The target is a stress responsive alpha-beta barrel domain-containing protein from Sphingomonadaceae.

Target sequence: MTTTPLQAAHTAVACWKLNEDNTEAHAAELSGAIEAQIDIPGVVAVEHGPRIAAVDWEGPDKDFDYAMIVRFADLQSVRAYPSHPLHQQLIGTIFYVGDGEVRWYWLDC

Starting minibinder: NKKKLSEEEEDEEIRELFRAMQEEIWEIAEEFGDEGKQLLYYNRDFQREFSKLLKEFRKEAKKSDNKEEVFEKYIKKIRKLMKKFTEEFKKKQ

Folding the sequences together gives this model.
């Protein structure tokens, strides 16, 4: 017997700019805050990383420095996500180490 | 005690002040309800002005002998900014 798998995955893709004067400690704090998103109920996966600098030809959007991908078990978890303290802490960290202009893309996958 | 803070120690002190500021900012946003959170998350014009204030706070706090005064100054500015944007939102309604 197996439990039914989660019916739909939902995904947030978020990207933002970083301050040029961030220290290694600032980068580590950001990474930790992003990775802590896994502890939010309904978050099932978290990935993140910097923009690929080698993608420098015309066409691709280069107006960001860093992004994260957060996957959710269900739509209820998506709806609860913005008010969770760990998410709020991440947003504050992004404002400290970056410009705070997070672009959000929400996906049915 | 006797010694001037190192650059690393001062950066950490300012980061801790900002962490305290983050907690207060979320309390301020709660005073404005869901719209306060919407400003922080999605309103581009608000985010640009807010980010400018935080950068100014970071610079001013680094130079100040009275970092608590700088903290309170910027909390007031942030509260005014949120009030301004929520009032503009209501006028569009």
């Amino acid at each position: 017997m197996t439990t039914t798998p989660l019916q739909a995955a939902h995904t947030a893709v978020a990207c933002w700019k970083l301050n040029e004067d961030n220290t290694e400690a600032h980068a580590a704090e950001l990474s930790g805050a992003i990775e802590a998103q896994i502890d939010i109920p309904g978050v099932v996966a978290v990935e993140h990383g910097p923009r690929i600098a080698a993608v420098d030809w015309e066409g691709p959007d280069k107006d960001f420095d860093y992004a994260m991908i957060v996957r959710f078990a269900d739509l209820q978890s998506v709806r609860a996500y913005p008010s969770h303290p760990l998410h709020q802490q991440l947003i504050g960290t992004i404002f400290y180490v970056g410009d705070g202009e997070v672009r959000w893309y929400w996906l049915d996958c | 005690n006797k010694k001037k803070l190192s650059e690393e120690e001062e950066d950490e002190e300012i980061r801790e002040l900002f962490r305290a500021m983050q907690e207060e900012i979320w309390e301020i946003a709660e005073e404005f309800g869901d719209e306060g959170k919407q400003l922080l998350y999605y309103n581009r014009d608000f985010q640009r002005e807010f980010s400018k204030l935080l950068k100014e706070f970071r610079k001013e706090a680094k130079k100040s002998d009275n970092k608590e005064e700088v903290f309170e100054k910027y909390i007031k500015k942030i509260r005014k900014l949120m009030k301004k944007f929520t009032e503009e939102f209501k006028k569009k309604q």

All structures and binding outcomes here are computed predictions, not experimental measurements.

## Mutant 1: F18M+S51Q

The binder's F18, on helix 1, rests against target Y96, while S51, on helix 3, grazes target G98 and D99. With both replaced, computed binding goes down. The mutant cannot be placed reliably on the target, so the loss cannot be traced to either edit.

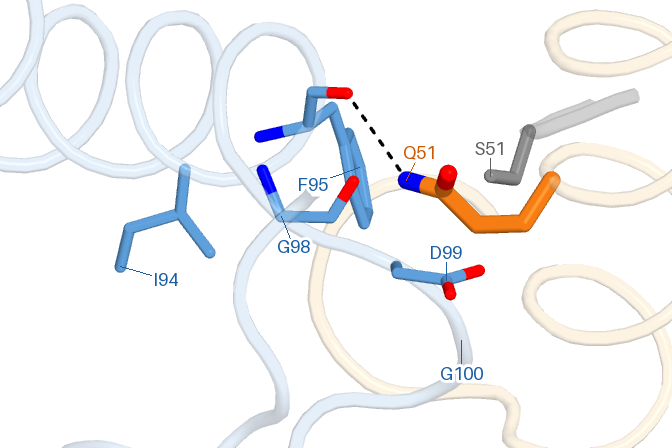
S51Q near target F95, G98 and D99, with the old side chain gray, the new one orange and target residues blue. In every panel, a dashed line is a polar contact in that particular model; the text counts only contacts that most of the models share.

## Mutant 2: Q47R+L54D

On binder helix 3, Q47 and L54 both contact target F95, and Q47 also meets target E101. The modelled interaction gets much weaker, and no dependable arrangement emerges. A carboxylate beside an aromatic ring is plausibly costly, though Q47R may contribute.

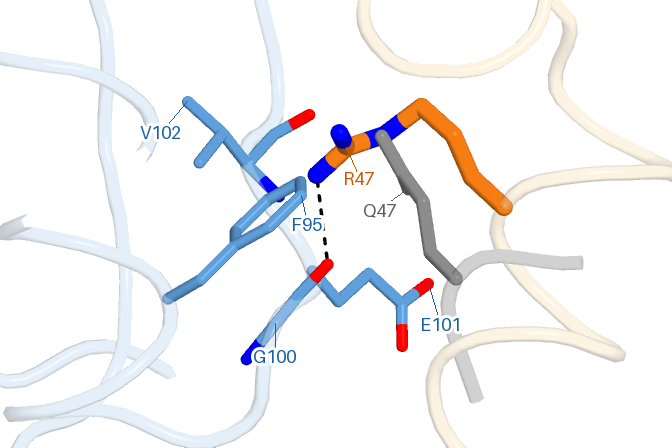
Q47R with target F95, G100, E101 and V102.

## Mutant 3: R15N+R44W

R15, on binder helix 1, forms a salt bridge with target E29 and leans on target Y96; R44, on helix 3, lies against target R103. This pair is predicted to impair binding severely. The new geometry is uncertain, but asparagine may lack the necessary reach and charge, or tryptophan may be too bulky.

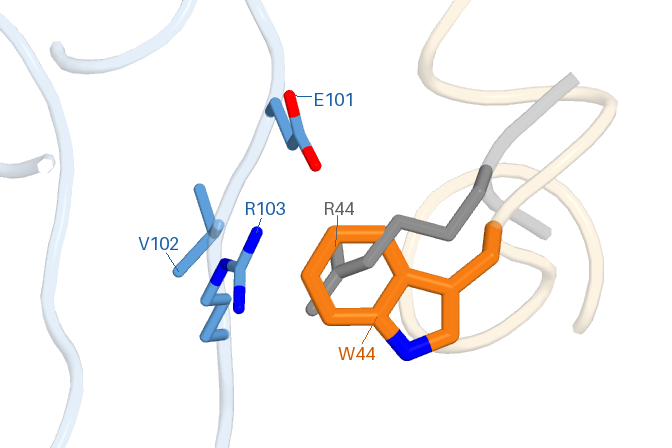
R44W beside target E101, V102 and R103.

## Mutant 4: K37Y+Y41L

On binder helix 2, K37 skims target S83, while Y41 contacts target P82, H87 and I91 and hydrogen-bonds to the P82 backbone. Computed binding goes up, and this becomes the working design. L41 retains contact with target P82 and I91, and Y37 just reaches target Q88. Leucine may suit that nonpolar patch better, but neither edit is tested alone.

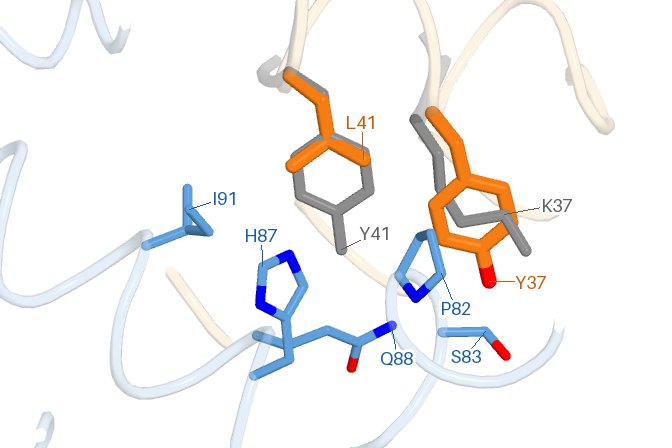
K37Y+Y41L with target P82, S83, H87, Q88 and I91.

## Mutant 5: Q22F

Q22, on binder helix 1, sits over target G92. With phenylalanine there, the modelled interaction gets much stronger, and the edit joins the working design. F22 touches both G92 and F95 of the target. Glycine leaves an open spot on a helix surface, and the ring probably covers it without the cost of burying a polar amide.

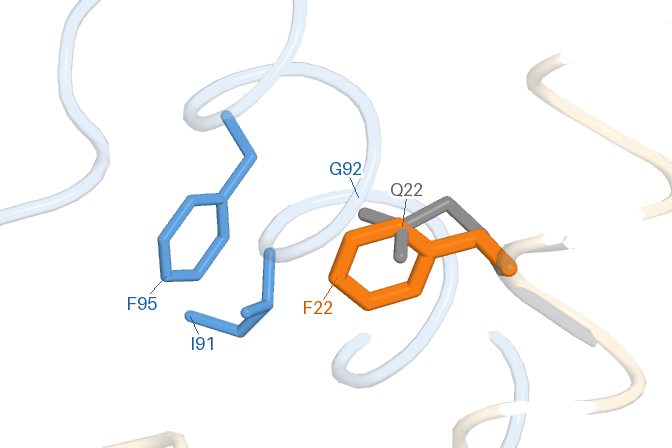
Q22F near target I91, G92 and F95.

## Mutant 6: R58H

R58, on binder helix 3, lies along target Y96 and hydrogen-bonds to its backbone. Histidine is inferior by the score. H58 makes no lasting target contact, and binder R15 stops packing against target E29. The short, rigid side chain seems unable to settle against Y96.

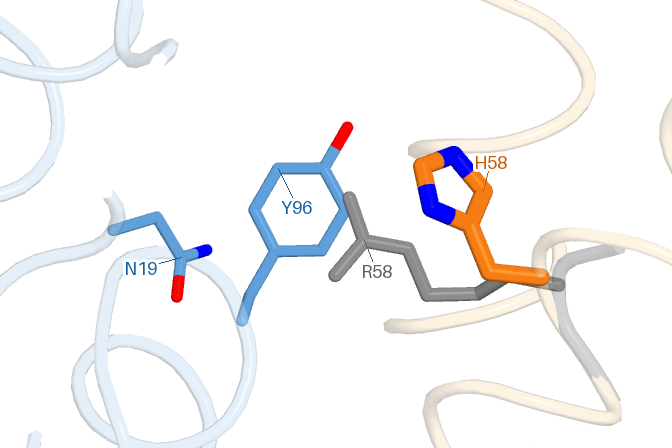
R58H with target N19 and Y96.

## Mutant 7: W26S+L54Y

W26, on binder helix 1, covers target Q88 and I91 and hydrogen-bonds to the Q88 backbone; binder L54 touches target F95. Computed binding drops sharply. S26 has no stable partner, and Y54 contacts target Y96 instead of F95. Binder F22 and Y37 pick up target I91 and Q88, apparently too little to replace the lost packing.

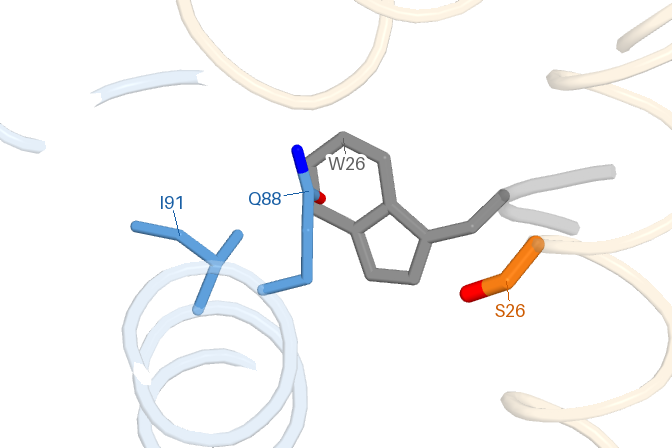
W26S beside target Q88 and I91.

## Mutant 8: F18Q+R58V

In the working design, F18 spans target F95 and Y96, and R58 holds Y96 through packing and a backbone hydrogen bond. The modelled interaction becomes far weaker. Both new residues touch Y96, but Q18 misses F95, the hydrogen bond disappears, and binder R15 shifts its packing from target E29 and Y96 to H26. Losing the aromatic ring is a likely cause, though it is not isolated.

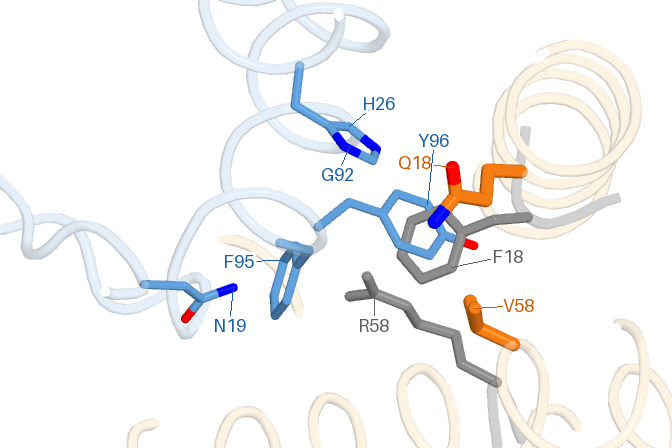
F18Q+R58V with target N19, H26, G92, F95 and Y96.

## Mutant 9: R15P+F50Y

Binder R15 now hydrogen-bonds to target T93 as well as engaging E29 and Y96; F50, on binder helix 3, meets target F95. The edits are predicted to impair binding greatly. P15 only brushes target H26, and although Y50 keeps F95, binder F18 loses it. Proline removes the salt bridge and probably distorts helix 1.

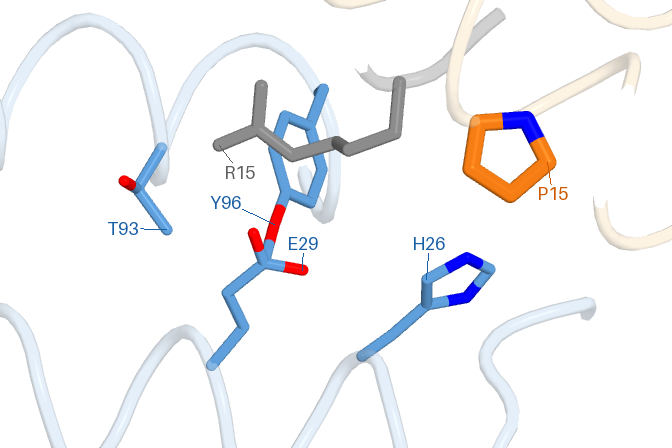
R15P near target H26, E29, T93 and Y96.

## Mutant 10: R15M+L54R

These edits replace the binder arginine paired with target E29 and the leucine against target F95. Computed binding falls. M15 still touches target E29 and Y96, without a salt bridge. R54 hydrogen-bonds to target N19 and the backbone of F95, Y96 and G98, while binder R58 loses its bond to Y96. The new bonds seemingly cannot repay the lost charge pairing and nonpolar contact.

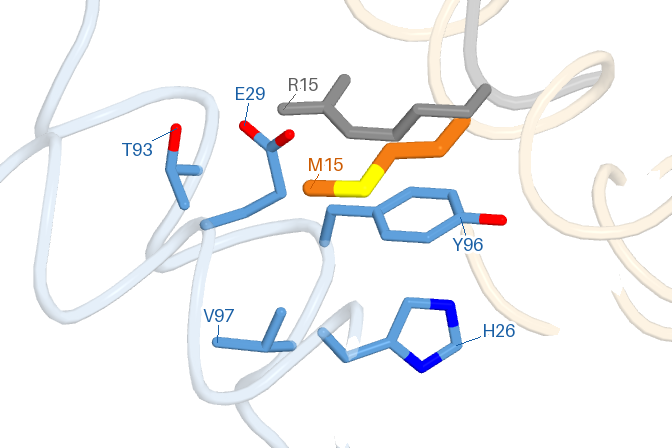
R15M with target H26, E29, T93, Y96 and V97.

## Mutant 11: Y42F+R44K

Y42, on binder helix 2, rests on target W104, and binder R44 lies against target R103 despite their like charges. The modelled interaction weakens. F42 keeps W104, but K44 hardly reaches target E101 and R103, and binder R15 loses packing with target E29. Arginine's flat guanidinium may fit better than lysine's tip, though the missing tyrosine hydroxyl could also matter.

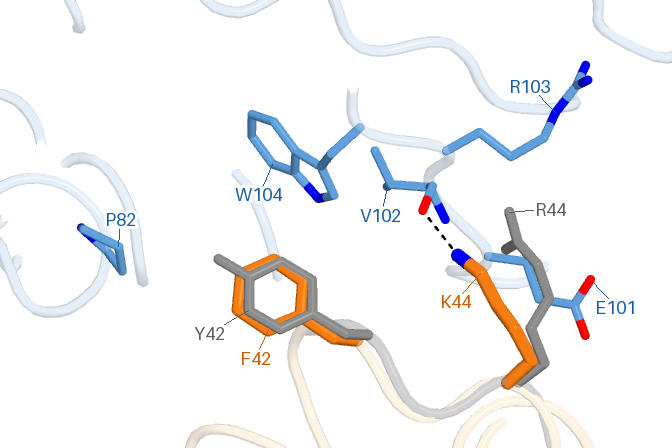
Y42F+R44K near target P82, E101, R103 and W104.

## Mutant 12: L40M+R44M

L40, on binder helix 2, lightly touches target F95, while R44 sits beside the positive target R103. The double methionine mutant is inferior by the score. M40 remains marginal, and M44 moves to target E101. Leaving R103 may cost more than relieving the repulsion gains, even with added packing elsewhere.

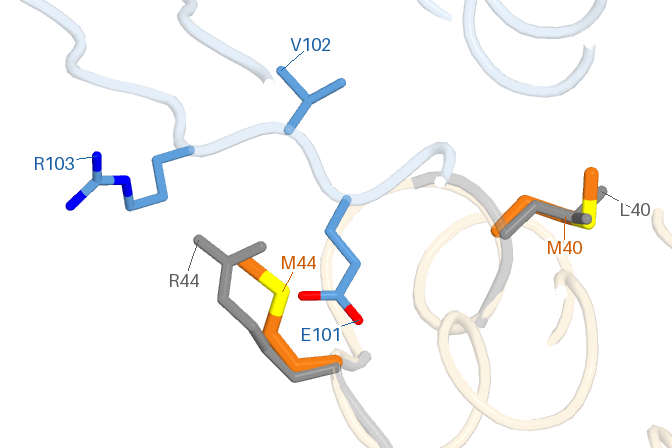
L40M+R44M with target E101, V102 and R103.

## Mutant 13: F18Y+R58I

Binder F18 contacts target F95 and Y96, and binder R58 bonds to the Y96 backbone. Computed binding is about the same, and the edits are not kept. Y18 gives up F95 but hydrogen-bonds to the backbone of target G92 and Y96, while I58 retains only packing against Y96. Gains and losses may cancel.

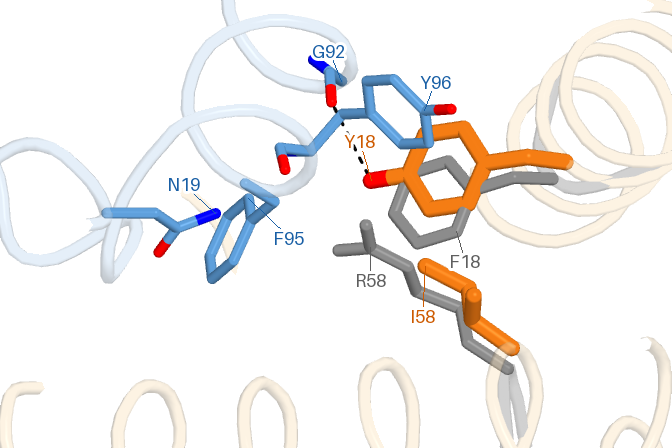
F18Y+R58I beside target N19, G92, F95 and Y96.

## Mutant 14: R58Q

This edit changes only the binder arginine that lies along target Y96 and bonds to its backbone. The modelled interaction is essentially unchanged, so R58 stays. Q58 preserves the packing without the hydrogen bond. Set beside histidine, which loses both, this suggests that touching Y96 matters more than the bond or the charge.

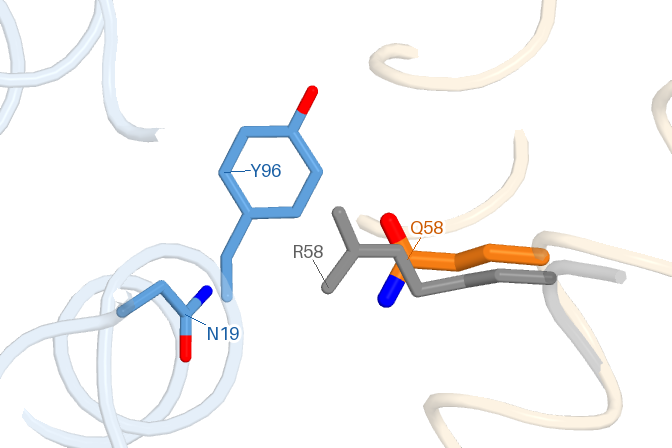
R58Q near target N19 and Y96.

## Mutant 15: N66D

N66 lies in a binder loop with no persistent target contact. Computed binding holds level, and the edit is set aside. D66 finds no partner either, presumably because the position is too far from the interface.

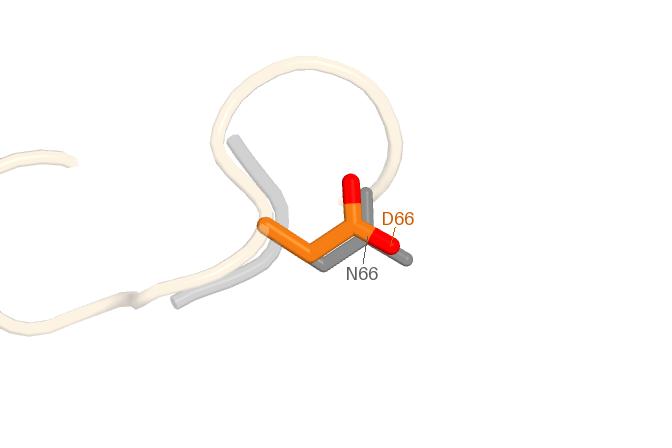
N66D, with no target residue near enough to draw.

## Mutant 16: W26S

The binder tryptophan covering target Q88 and I91 now changes alone. Serine is predicted to impair binding. It keeps neither the packing nor the hydrogen bond to the Q88 backbone, probably for lack of reach, although binder F22 gains I91. The loss is smaller than with W26S+L54Y, implying that L54Y adds its own penalty there.

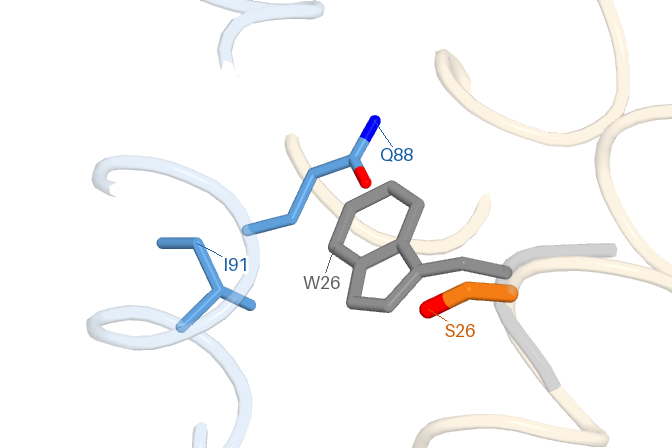
W26S with target Q88 and I91.

## Mutant 17: Q47E+R48A

On binder helix 3, Q47 touches target F95 and E101, and R48 forms a salt bridge with E101. Computed binding goes down. E47 stays against E101 but loses F95, and A48 scarcely reaches E101. Removing a positive partner while adding a negative neighbor probably makes a poor match for this acidic target loop.

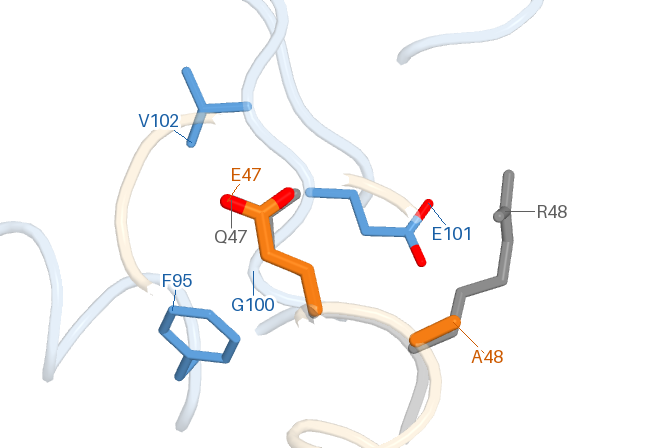
Q47E+R48A near target F95, G100, E101 and V102.

## Mutant 18: R15L

Binder R15 contacts target E29, T93 and Y96. With leucine in its place, the modelled interaction gets weaker. L15 still lies against E29 and Y96, but the salt bridge and the T93 hydrogen bond are gone. New contacts elsewhere, including a salt bridge from binder K55 to target D99, do not compensate, so arginine's charged tip appears to matter.

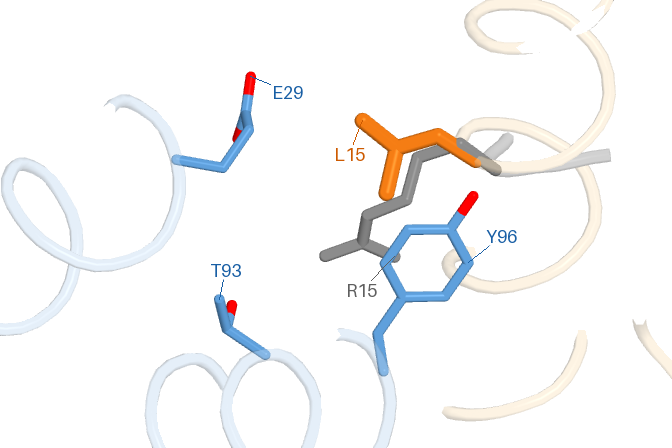
R15L beside target E29, T93 and Y96.

## Mutant 19: F50L+K62R

On binder helix 3, F50 contacts target F95, while K62 has no regular target partner. The pair is predicted to improve binding and is carried forward. L50 keeps F95, binder L40 and S51 now close against it too, and binder F22 gains target I91. The smaller leucine may let its neighbors settle closer. R62 remains out of contact, though an indirect contribution cannot be excluded.

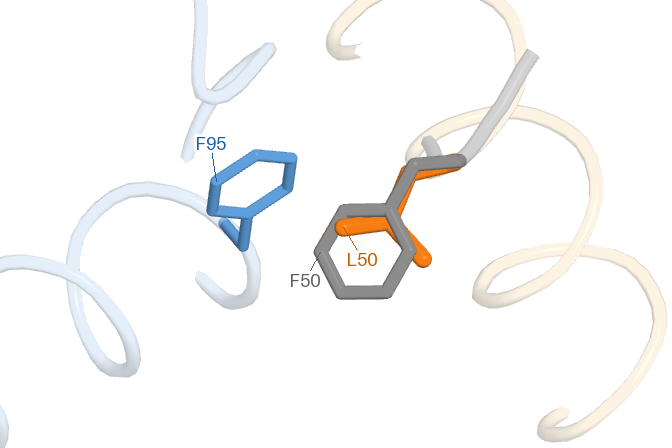
F50L with target F95.

## The final design

The best design is mutant 19, which carries Q22F+K37Y+Y41L+F50L+K62R. Its computed binding is far stronger than that of the starting design, and its interface is predicted with confidence.

Final sequence: NKKKLSEEEEDEEIRELFRAMFEEIWEIAEEFGDEGYQLLLYNRDFQRELSKLLKEFRKEARKSDNKEEVFEKYIKKIRKLMKKFTEEFKKKQ

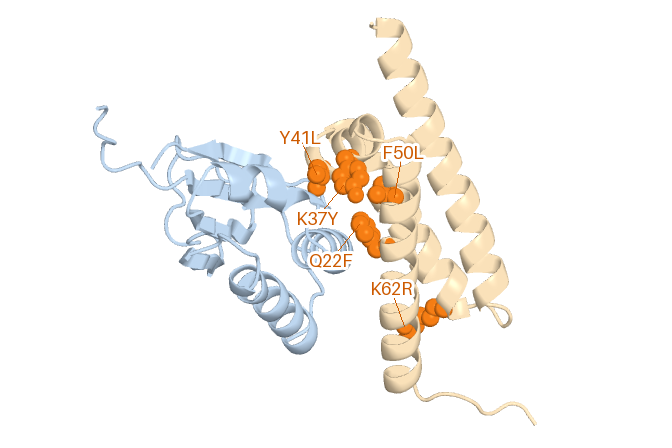
The final complex, with the target pale blue, the binder pale orange and side chains that differ from the start as orange spheres.

## What this target wants

The predictions favor nonpolar coverage of target I91, G92, F95 and Y96. The clearest gain comes from phenylalanine at binder position 22, flanked by an aromatic residue at 18 and tryptophan at 26. Binder leucines at 40, 50 and 54 gather around target F95, while L41 meets target I91 and Y37 hydrogen-bonds to target Q88. The gains involving positions 37, 41 and 50 all come from paired edits.

Around this patch, the models prefer binder arginine at 15 for target E29, with binder R19 supplying another salt bridge that no edit tests. Paired edits also support keeping binder Q47 and R48 against target E101, and Y42 and R44 against target W104 and R103. Binder position 58 seems mainly to need contact with target Y96, which glutamine provides as well as arginine.

The predictions argue against removing the charge at binder position 15, shrinking 26 to serine or putting histidine at 58. Less directly, they disfavor proline in helix 1, a nonaromatic residue at 18, charged or bulky residues at 54, and an acid facing target E101. Extra hydrogen bonds gained at the expense of packing against target F95 bring no predicted benefit in these mutants.